Successive single mutations in a designed minibinder against an algal peptidylprolyl isomerase

The target was a peptidylprolyl isomerase from Chlorella desiccata, possibly one domain of it; enzymes of this class speed the cis-trans isomerization of peptide bonds that precede proline.

Target sequence: MPVVMASSEQEAPAPMRAVEGDIVTLHWRCINENGEVLESSRASNDPTSFEVGAGDIVGNRLFEAFDEAVRGMALNETANIKLEGGPWQEELMFKVPRSHPEIQNLEGRYKNQGGVVEGQIVQLSNGGMAVIISANEEEVMLDANSMMAGKNLKFELELVELERPKSG

The binder was a minibinder of 68 residues.

Starting binder sequence: MKLSIQEIYKFLKNENLEEFEKILKEYVEELEKKGYNVKIRLLILMYAFEDDPEKMKILYEAYKKAKQ

Backbone model:
């Protein structure tokens, strides 16, 4: 019976993987649909460091996505994430007669800011925000899409530092 | 000024709108000076400030003006 090989085929200890409580450092690359790098943290030499699961850091989609993605990563592993602003919808573009009560209301409300003029960001009566795309004597065109609509980001994250606080 | 998204977010998140706009202008100028992608970095900040309509308005106006 041949000797059982105690070789590299026996598993080395599993690499440390990021879990809640770990201090991690990530480099990020923002990429387009073709995989081309649009911006990176390495270019500016300012990676992102944080404690996984720390409640004080988060309250926004960006850092929550980084926190979620890093869980289970080992050093030098990469992960991809995507942030999506939602679809831009043509039906949320409105042509409205200047005589319309909503436009008259906006003229009054924004009087000290020049009234209803191109480029102005206004709050509609339903509470939503809109951008004035154009305004003339007869009509106003508004864009009531979210300011995030159609604005997507893809990141490639790389875990470059992983520190587990000592128990104790 | 540090260019880290995390650091600039920390400077911006607790400021009033006047200081927010001032700091953001300085950040954009530094990005332009060093040749980084201003539109992308502003869009990243827009994701971080989605829940703050008044700060988002300022970010969005800067985003639309950026040449990137």
């Amino acid at each position: 019976m041949p000797v059982v090989m105690a070789s590299s085929e026996q598993e080395a200890p599993a690499p440390m993987r990021a879990v809640e409580g770990d201090i991690v450092t990530l480099h990020w690359r923002c990429i387009n649909e073709n995989g081309e790098v649009l911006e990176s943290s390495r270019a500016s030499n300012d990676p992102t460091s944080f404690e996984v699961g720390a409640g004080d850091i988060v309250g926004n989609r960006l850092f929550e996505a980084f926190d979620e993605a890093v869980r289970g990563m080992a050093l030098n592993e990469t992960a991809n994430i995507k942030l999506e602003g939602g679809p831009w919808q043509e039906e949320l573009m409105f042509k409205v007669p200047r005589s319309h009560p909503e436009i008259q209301n906006l003229e009054g409300r924004y009087k000290n800011q020049g009234g209803v003029v191109e480029g102005q960001i206004v709050q509609l009566s339903n509470g939503g925000m809109a951008v004035i795309i154009s305004a003339n004597e007869e009509e106003v065109m508004l864009d009531a899409n979210s300011m995030m609509a159609g604005k997507n980001l893809k990141f490639e994250l790389e875990l470059v530092e992983l520190e587990r606080p000592k128990s104790g | 000024m540090k260019l880290s998204i995390q650091e600039i977010y920390k400077f911006l998140k607790n400021e009033n709108l006047e200081e927010f706009e001032k700091i953001l202008k300085e950040y954009v100028e530094e990005l332009e000076k060093k040749g980084y992608n201003v539109k992308i970095r502003l869009l990243i900040l827009m994701y971080a400030f989605e829940d703050d309509p008044e700060k988002m308005k300022i970010l969005y106006e800067a985003y639309k003006k950026a040449k990137q």

The structures and the binding outcomes alike were computed, not measured, and could be wrong.

The site on the target combined a greasy centre with a polar and charged rim. Target residues Trp28, Cys30, Leu38, Leu62, Phe63, Leu153 and Phe155 supplied most of the hydrophobic surface, while Glu39, Asp46, Asp56, Arg61 and Lys151 supplied charge around it. Target residues Ile121, Met147 and Met148 formed a further hydrophobic patch. The starting binder covered this site mainly with three helices. Its third helix ran across the centre, with Ile40, Leu43, Ile44 and Tyr47 facing the target and Arg41 pairing with target Glu39. Its first helix brought Gln6 and Tyr9 to Phe63, and its fourth placed Met56, Lys57, Tyr60 and Glu61 near Ile121 and Met147. Each trial tested one mutation on the best design so far, called the incumbent.

The first trial concerned the binder carrying Y47H, which was predicted to match the incumbent in binding the target. Binder Tyr47, on the third helix, had lain against target Arg61, Leu83, Glu84, Met148 and Leu153, and its side chain had hydrogen-bonded to the backbone of Leu83, Gly85 and Lys151. His47 kept only Leu83, Met148, Leu153 and the bond to Lys151. The smaller ring, still aromatic, perhaps preserved enough of the contact. The starting design remained the incumbent.

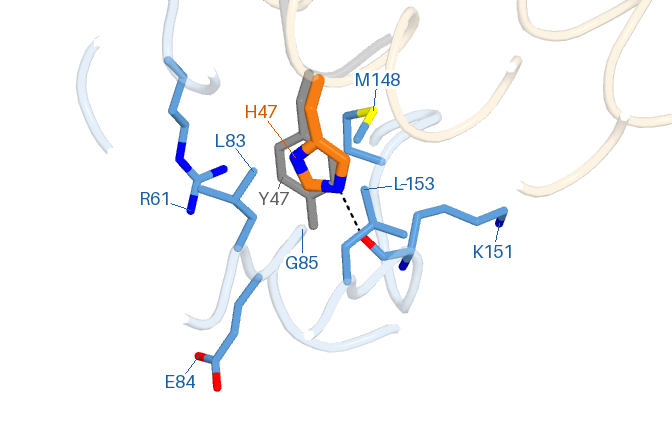
Close-up of Y47H, with the old side chain in gray, the new one in orange and target residues including Arg61, Leu83, Met148 and Leu153 in blue. In every panel, a dashed line is a polar contact in that particular model; the text goes by what most predictions agree on, which may be fewer bonds.

In trial 2, the predicted effect of Y9W on binding was favorable. Binder Tyr9, on the first helix, had hydrogen-bonded to target Asn60 and touched Phe63. Trp9 gave up that hydrogen bond but lay against Asp56, Ile57, Asn60 and Phe63. Its larger aromatic surface probably helped, although nearby binder residues also changed: Ile5 now met target Trp28 and Phe63, and Lys10 formed a salt bridge with Asp56. The Y9W design became the incumbent.

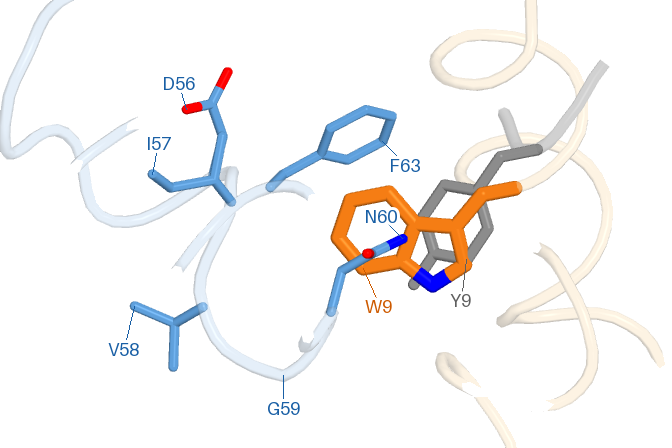
Close-up of Y9W, with target residues Asp56, Ile57, Asn60 and Phe63 among those drawn.

With L43D, in trial 3, the overall complex was predicted to be more loosely bound. Binder Leu43, on the third helix, had rested on target Lys151 and Leu153. Asp43 formed a salt bridge with Lys151 and still touched Leu153. The new ion pair evidently did not compensate in the model, possibly because a charge was poorly suited to a place beside Leu153. Contacts of binder Ile5 and Lys10 were also lost, so the cause was not isolated. The incumbent stayed.

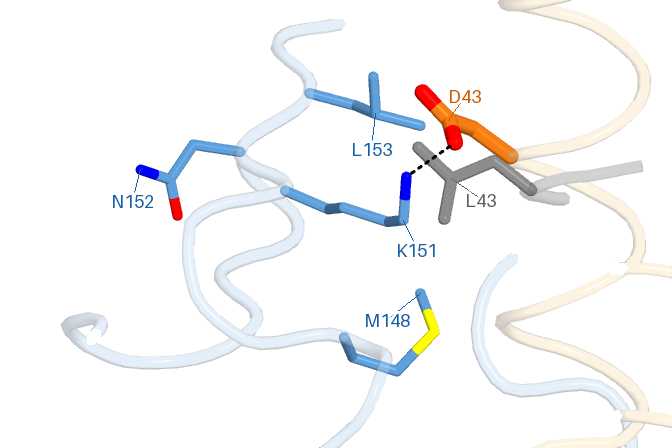
Close-up of L43D, with target residues Met148, Lys151, Asn152 and Leu153.

Adding N37M to the incumbent, in trial 4, was expected to make binding weaker. Binder Asn37, in the loop before the third helix, had used its side chain to hydrogen-bond to the backbone of target Leu38, and its own backbone had bonded to Glu39. Met37 retained only packing against Glu39. Methionine's nonpolar side chain could not replace the lost side-chain hydrogen bond, which may have contributed to the result. The mutation was not carried forward.

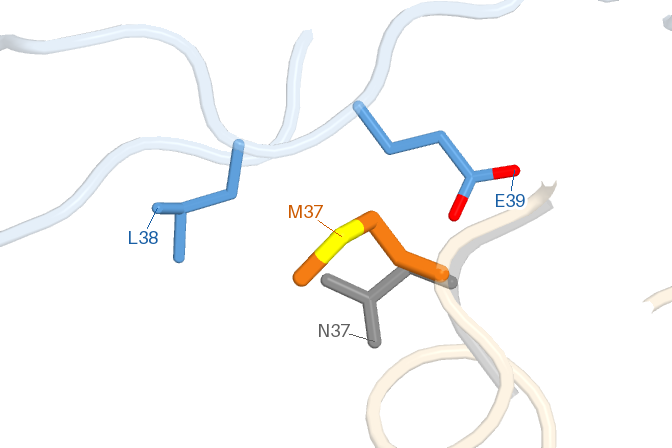
Close-up of N37M, with target residues Leu38 and Glu39.

By the model's reckoning, the I40W variant of trial 5 was as good a binder as the incumbent. Binder Ile40, at the start of the third helix, had touched target Cys30, Leu38 and Glu39. Trp40 kept these, reached Trp28, Leu153 and Phe155, and hydrogen-bonded to Glu39. Meanwhile, the neighbouring binder residue Asn37 lost all its listed contacts with Leu38 and Glu39. The gains and losses may have offset one another. The incumbent was unchanged.

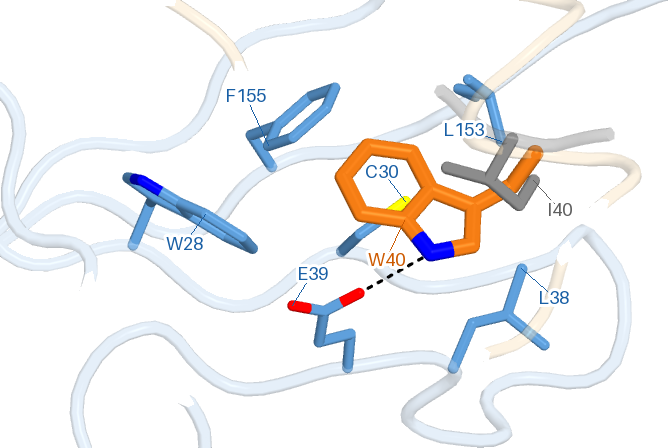
Close-up of I40W, with target residues Trp28, Cys30, Leu38, Glu39, Leu153 and Phe155.

Trial 6 took the binder carrying I40L, which was predicted to match the incumbent in binding the target. Leu40 held on to target Cys30 and Leu38, and exchanged Glu39 for Leu153. Binder Asn37 again lost its contacts with Glu39, though not its bond to Leu38. Leucine and isoleucine are similar in size and greasiness, which is consistent with the even result. The incumbent stayed in place.

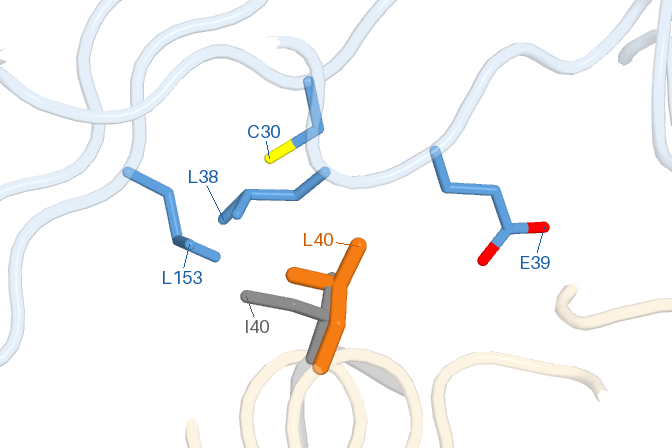
Close-up of I40L, with target residues Cys30, Leu38, Glu39 and Leu153.

In trial 7, the predicted effect of I40E on binding was detrimental. Glu40 still touched target Cys30 and Leu38 but no longer packed against Glu39. A likely reason was that the mutation put a negative charge in a greasy setting, close to the like charge of target Glu39. Binder Ile5 and Lys10 also lost contacts with Phe63 and Asp56, which may have played a part. The incumbent was kept.

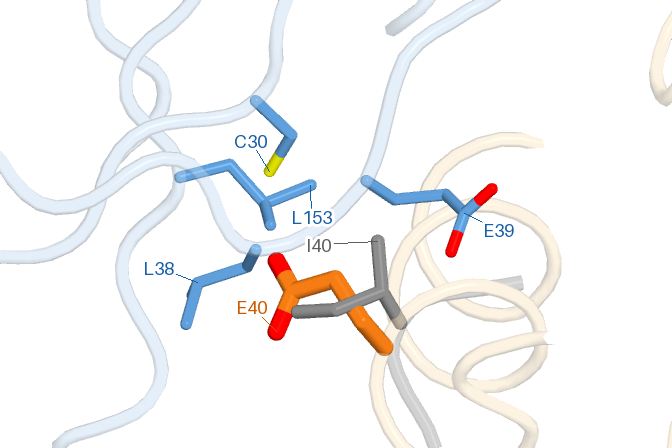
Close-up of I40E, with target residues Cys30, Leu38, Glu39 and Leu153.

With K64H, in trial 8, the overall complex was predicted to be more loosely bound. Binder Lys64, on the fourth helix, had made no steady contact with the target, and His64 only grazed Lys151. Elsewhere, the contact of binder Ile5 with Phe63 and the salt bridge of binder Lys10 with Asp56 disappeared. The contacts at position 64 itself did not explain the result. The incumbent stood.

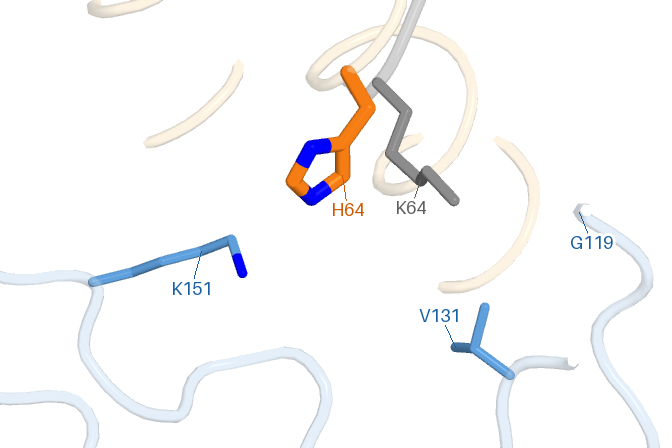
Close-up of K64H, with target residues Gly119, Val131 and Lys151.

Adding Q6Y to the incumbent, in trial 9, was expected to make binding no different. Binder Gln6, on the first helix, had touched target Phe63 and hydrogen-bonded through its side chain to the backbone of Ser49. Tyr6 lost that bond but packed against Thr48, Phe50 and Phe63 and hydrogen-bonded to Asp56. One set of contacts may simply have substituted for the other. The design to beat did not change.

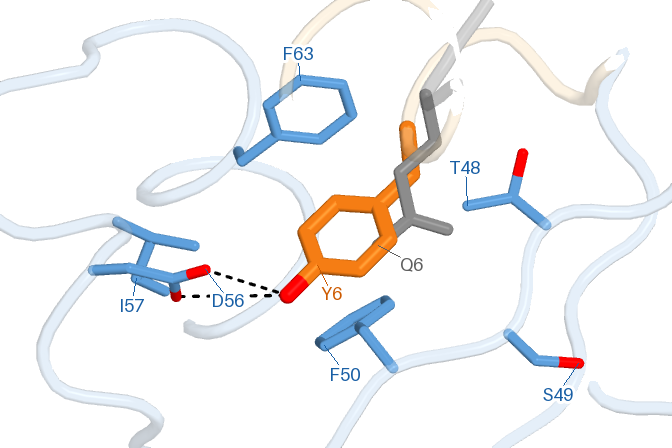
Close-up of Q6Y, with target residues Thr48, Ser49, Phe50, Asp56 and Phe63 among those drawn.

By the model's reckoning, the I44M variant of trial 10 was a stronger binder than the incumbent. Binder Ile44, in the middle of the third helix, had packed against target Leu62 and Phe155. Met44 kept both and added Trp28. Methionine's longer hydrophobic side chain probably suited this greasy pocket. The backbone of binder Tyr47 also gained a hydrogen bond to that of Arg61, whereas Ile5 lost Trp28 and Lys10 lost its salt bridge with Asp56. The design with both Y9W and I44M became the incumbent.

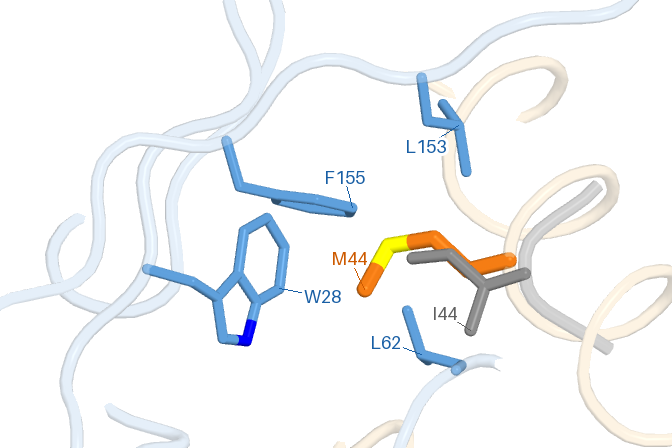
Close-up of I44M, with target residues Trp28, Leu62, Leu153 and Phe155.

Trial 11 returned to position 40 with the binder carrying I40V, which was predicted to match the incumbent in binding the target. Ile40 now touched target Cys30, Leu38, Glu39 and Leu153; Val40 kept all but Leu153. The shorter side chain was still hydrophobic, which may be why the loss appeared to cost little. The incumbent remained.

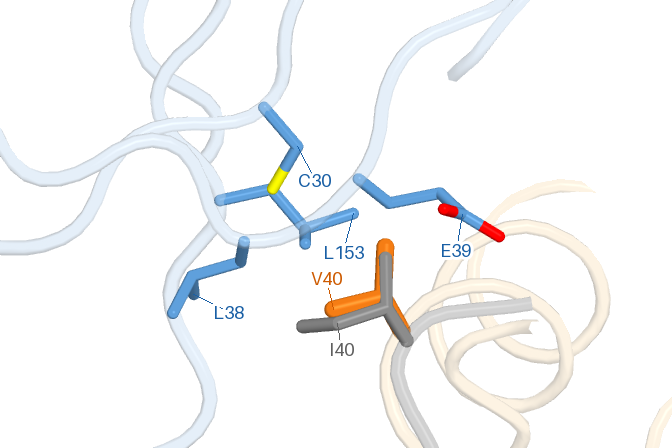
Close-up of I40V, with target residues Cys30, Leu38, Glu39 and Leu153.

In trial 12, the predicted effect of E61K on binding was neutral. Binder Glu61, on the fourth helix, had packed against target Ile121, and Lys61 did the same. The charge was reversed, but Ile121 is uncharged and offered neither residue a partner for a salt bridge. The mutation was not adopted.

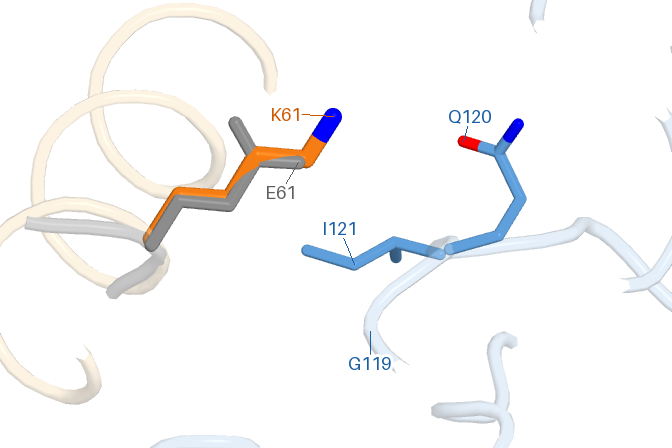
Close-up of E61K, with target residues Gly119, Gln120 and Ile121.

With A48I, in trial 13, the overall complex was predicted to be just as tightly bound. Binder Ala48, near the end of the third helix, had made only slight contact with target Gly59, Asn60 and Arg61. The larger Ile48 packed against Asn60, Leu62 and Phe63. In exchange, binder Ile5 lost Phe63, Trp9 lost Asn60, and Tyr47 lost its backbone bond to Arg61, which may have cancelled the gain. The incumbent held.

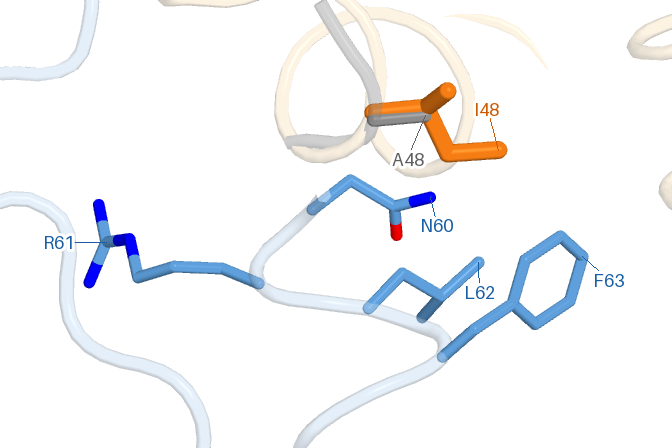
Close-up of A48I, with target residues Asn60, Arg61, Leu62 and Phe63.

Adding Y47D to the incumbent, in trial 14, was expected to make binding weaker. Tyr47 had touched five target residues and bonded to the backbone of several. Asp47 kept only Arg61 and Leu83, and formed a salt bridge with Arg61. Losing the aromatic ring, with its contacts to Glu84, Met148 and Leu153, probably outweighed the added ion pair. The incumbent was retained.

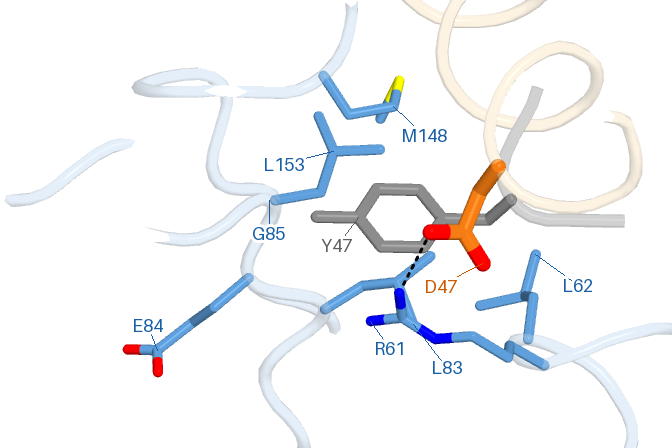
Close-up of Y47D, with target residues Arg61, Leu83, Glu84, Met148 and Leu153 among those drawn.

By the model's reckoning, the Q6D variant of trial 15 was as good a binder as the incumbent. Asp6 lost the side-chain bond to the backbone of target Ser49 but packed against Thr48, Ser49 and Phe63. Elsewhere, binder Trp9 exchanged Phe63 for Asp56, and binder Lys13 formed a salt bridge with Asp56. These changes may have balanced out. The incumbent was unaltered.

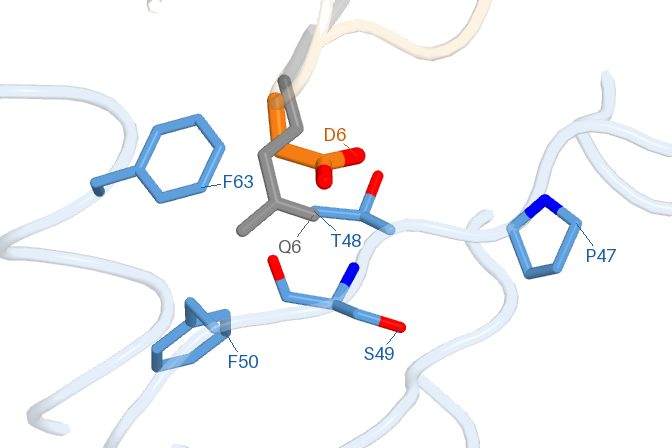
Close-up of Q6D, with target residues Pro47, Thr48, Ser49, Phe50 and Phe63.

Trial 16 examined the binder carrying Q6L, which was predicted to match the incumbent in binding the target. Leu6 kept the packing against target Thr48 and Phe63 but, being nonpolar, could not keep the hydrogen bond to Ser49. The retained packing may have been sufficient. Again the incumbent stayed.

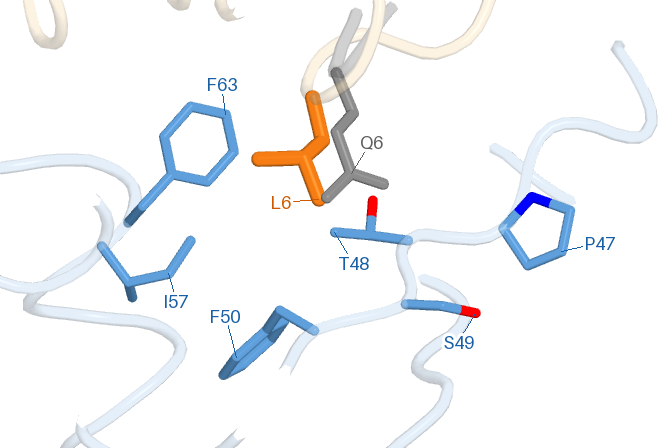
Close-up of Q6L, with target residues Thr48, Ser49, Phe50, Ile57 and Phe63 among those drawn.

In trial 17, the predicted effect of L43T on binding was neutral. Thr43 kept target Leu153 and lost Lys151, while binder Met46 picked up contacts with Met147 and Lys151. Threonine is smaller and more polar than leucine but carries no charge, which may have made it acceptable beside Leu153. The mutation was not carried forward.

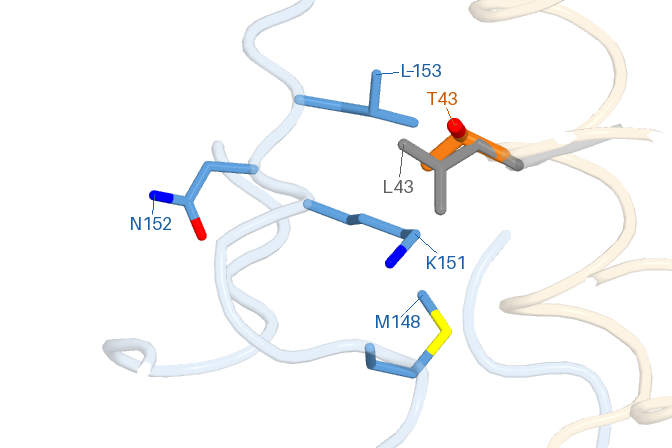
Close-up of L43T, with target residues Met148, Lys151, Asn152 and Leu153.

With Q6E, in trial 18, the overall complex was predicted to be just as tightly bound. Glu6 is close to glutamine in size, and it kept the packing against target Thr48 and Phe63 and the side-chain bond to the backbone of Ser49. Binder Lys13 also gained a salt bridge with Asp56, with no predicted benefit overall. The incumbent was left as it was.

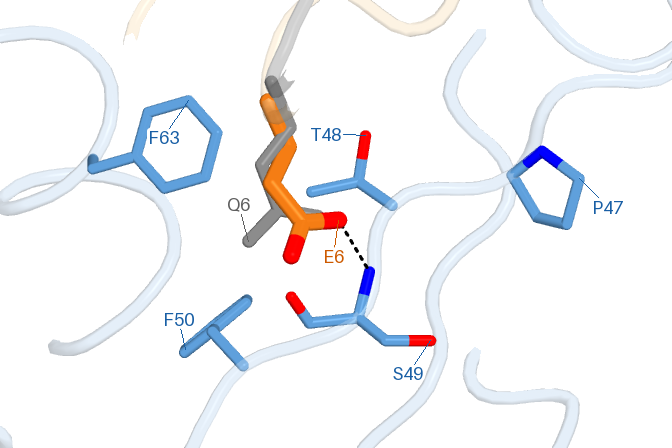
Close-up of Q6E, with target residues Pro47, Thr48, Ser49, Phe50 and Phe63.

Adding Y63W to the incumbent, in trial 19, was expected to make binding no different. Binder Tyr63, on the fourth helix, had packed against target Lys151, and Trp63 did likewise. One aromatic residue had replaced another without changing the listed contact. The incumbent stood.

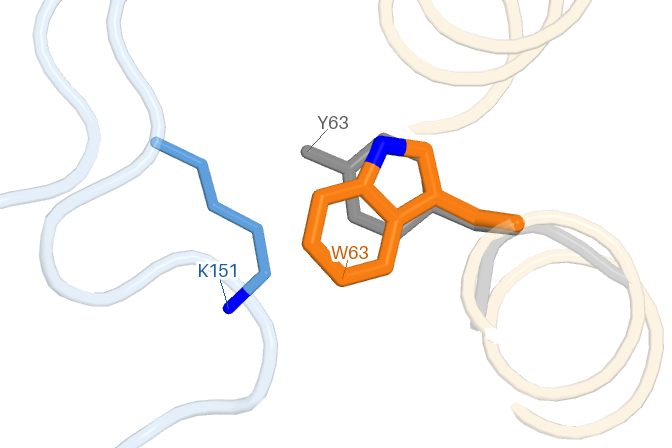
Close-up of Y63W, with target residue Lys151.

The best design overall was therefore the one carrying Y9W and I44M, predicted to bind far better than the starting design.

Final binder sequence: MKLSIQEIWKFLKNENLEEFEKILKEYVEELEKKGYNVKIRLLMLMYAFEDDPEKMKILYEAYKKAKQ

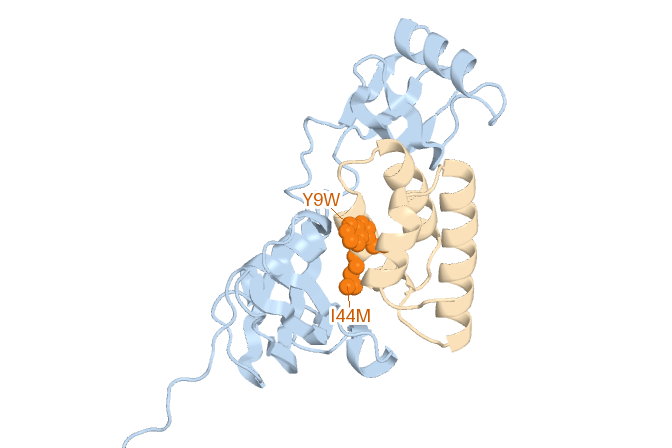
The whole final complex, with the target in pale blue, the binder in pale orange and the side chains that differ from the start as orange spheres.

Taken together, the predictions favored a binder that laid a hydrophobic helix over the greasy centre of this target. Position 44 was best served by a long, flexible hydrophobic side chain, methionine, against target Trp28, Leu62 and Phe155. Position 9 favored a broad aromatic one, tryptophan, beside Asn60 and Phe63. Only one replacement was tried at each, so other residues might do as well.

Position 40 needed a hydrophobic side chain but was not particular about its shape: isoleucine, leucine, valine and tryptophan were predicted to be equivalent, and glutamate was worse. Position 43 accepted leucine or threonine but not aspartate. Position 47 accepted tyrosine or, in the starting design, histidine, but not aspartate. Acidic residues were thus best avoided at these three positions, even where they could pair with target Lys151 or Arg61.

Asparagine was preferred to methionine at position 37, but the reason was less certain, since I40W removed the same hydrogen bonds without a predicted loss. Position 6 tolerated glutamine, tyrosine, leucine, aspartate and glutamate, and positions 48, 61 and 63 also accepted the single changes tried. Lysine was better kept at position 64, for reasons the contacts did not reveal. The salt bridges from binder Arg41 to target Glu39 and Asp46, and from binder Glu50 to target Arg61, were present in the final model, but neither binder residue was mutated, so their importance remained untested.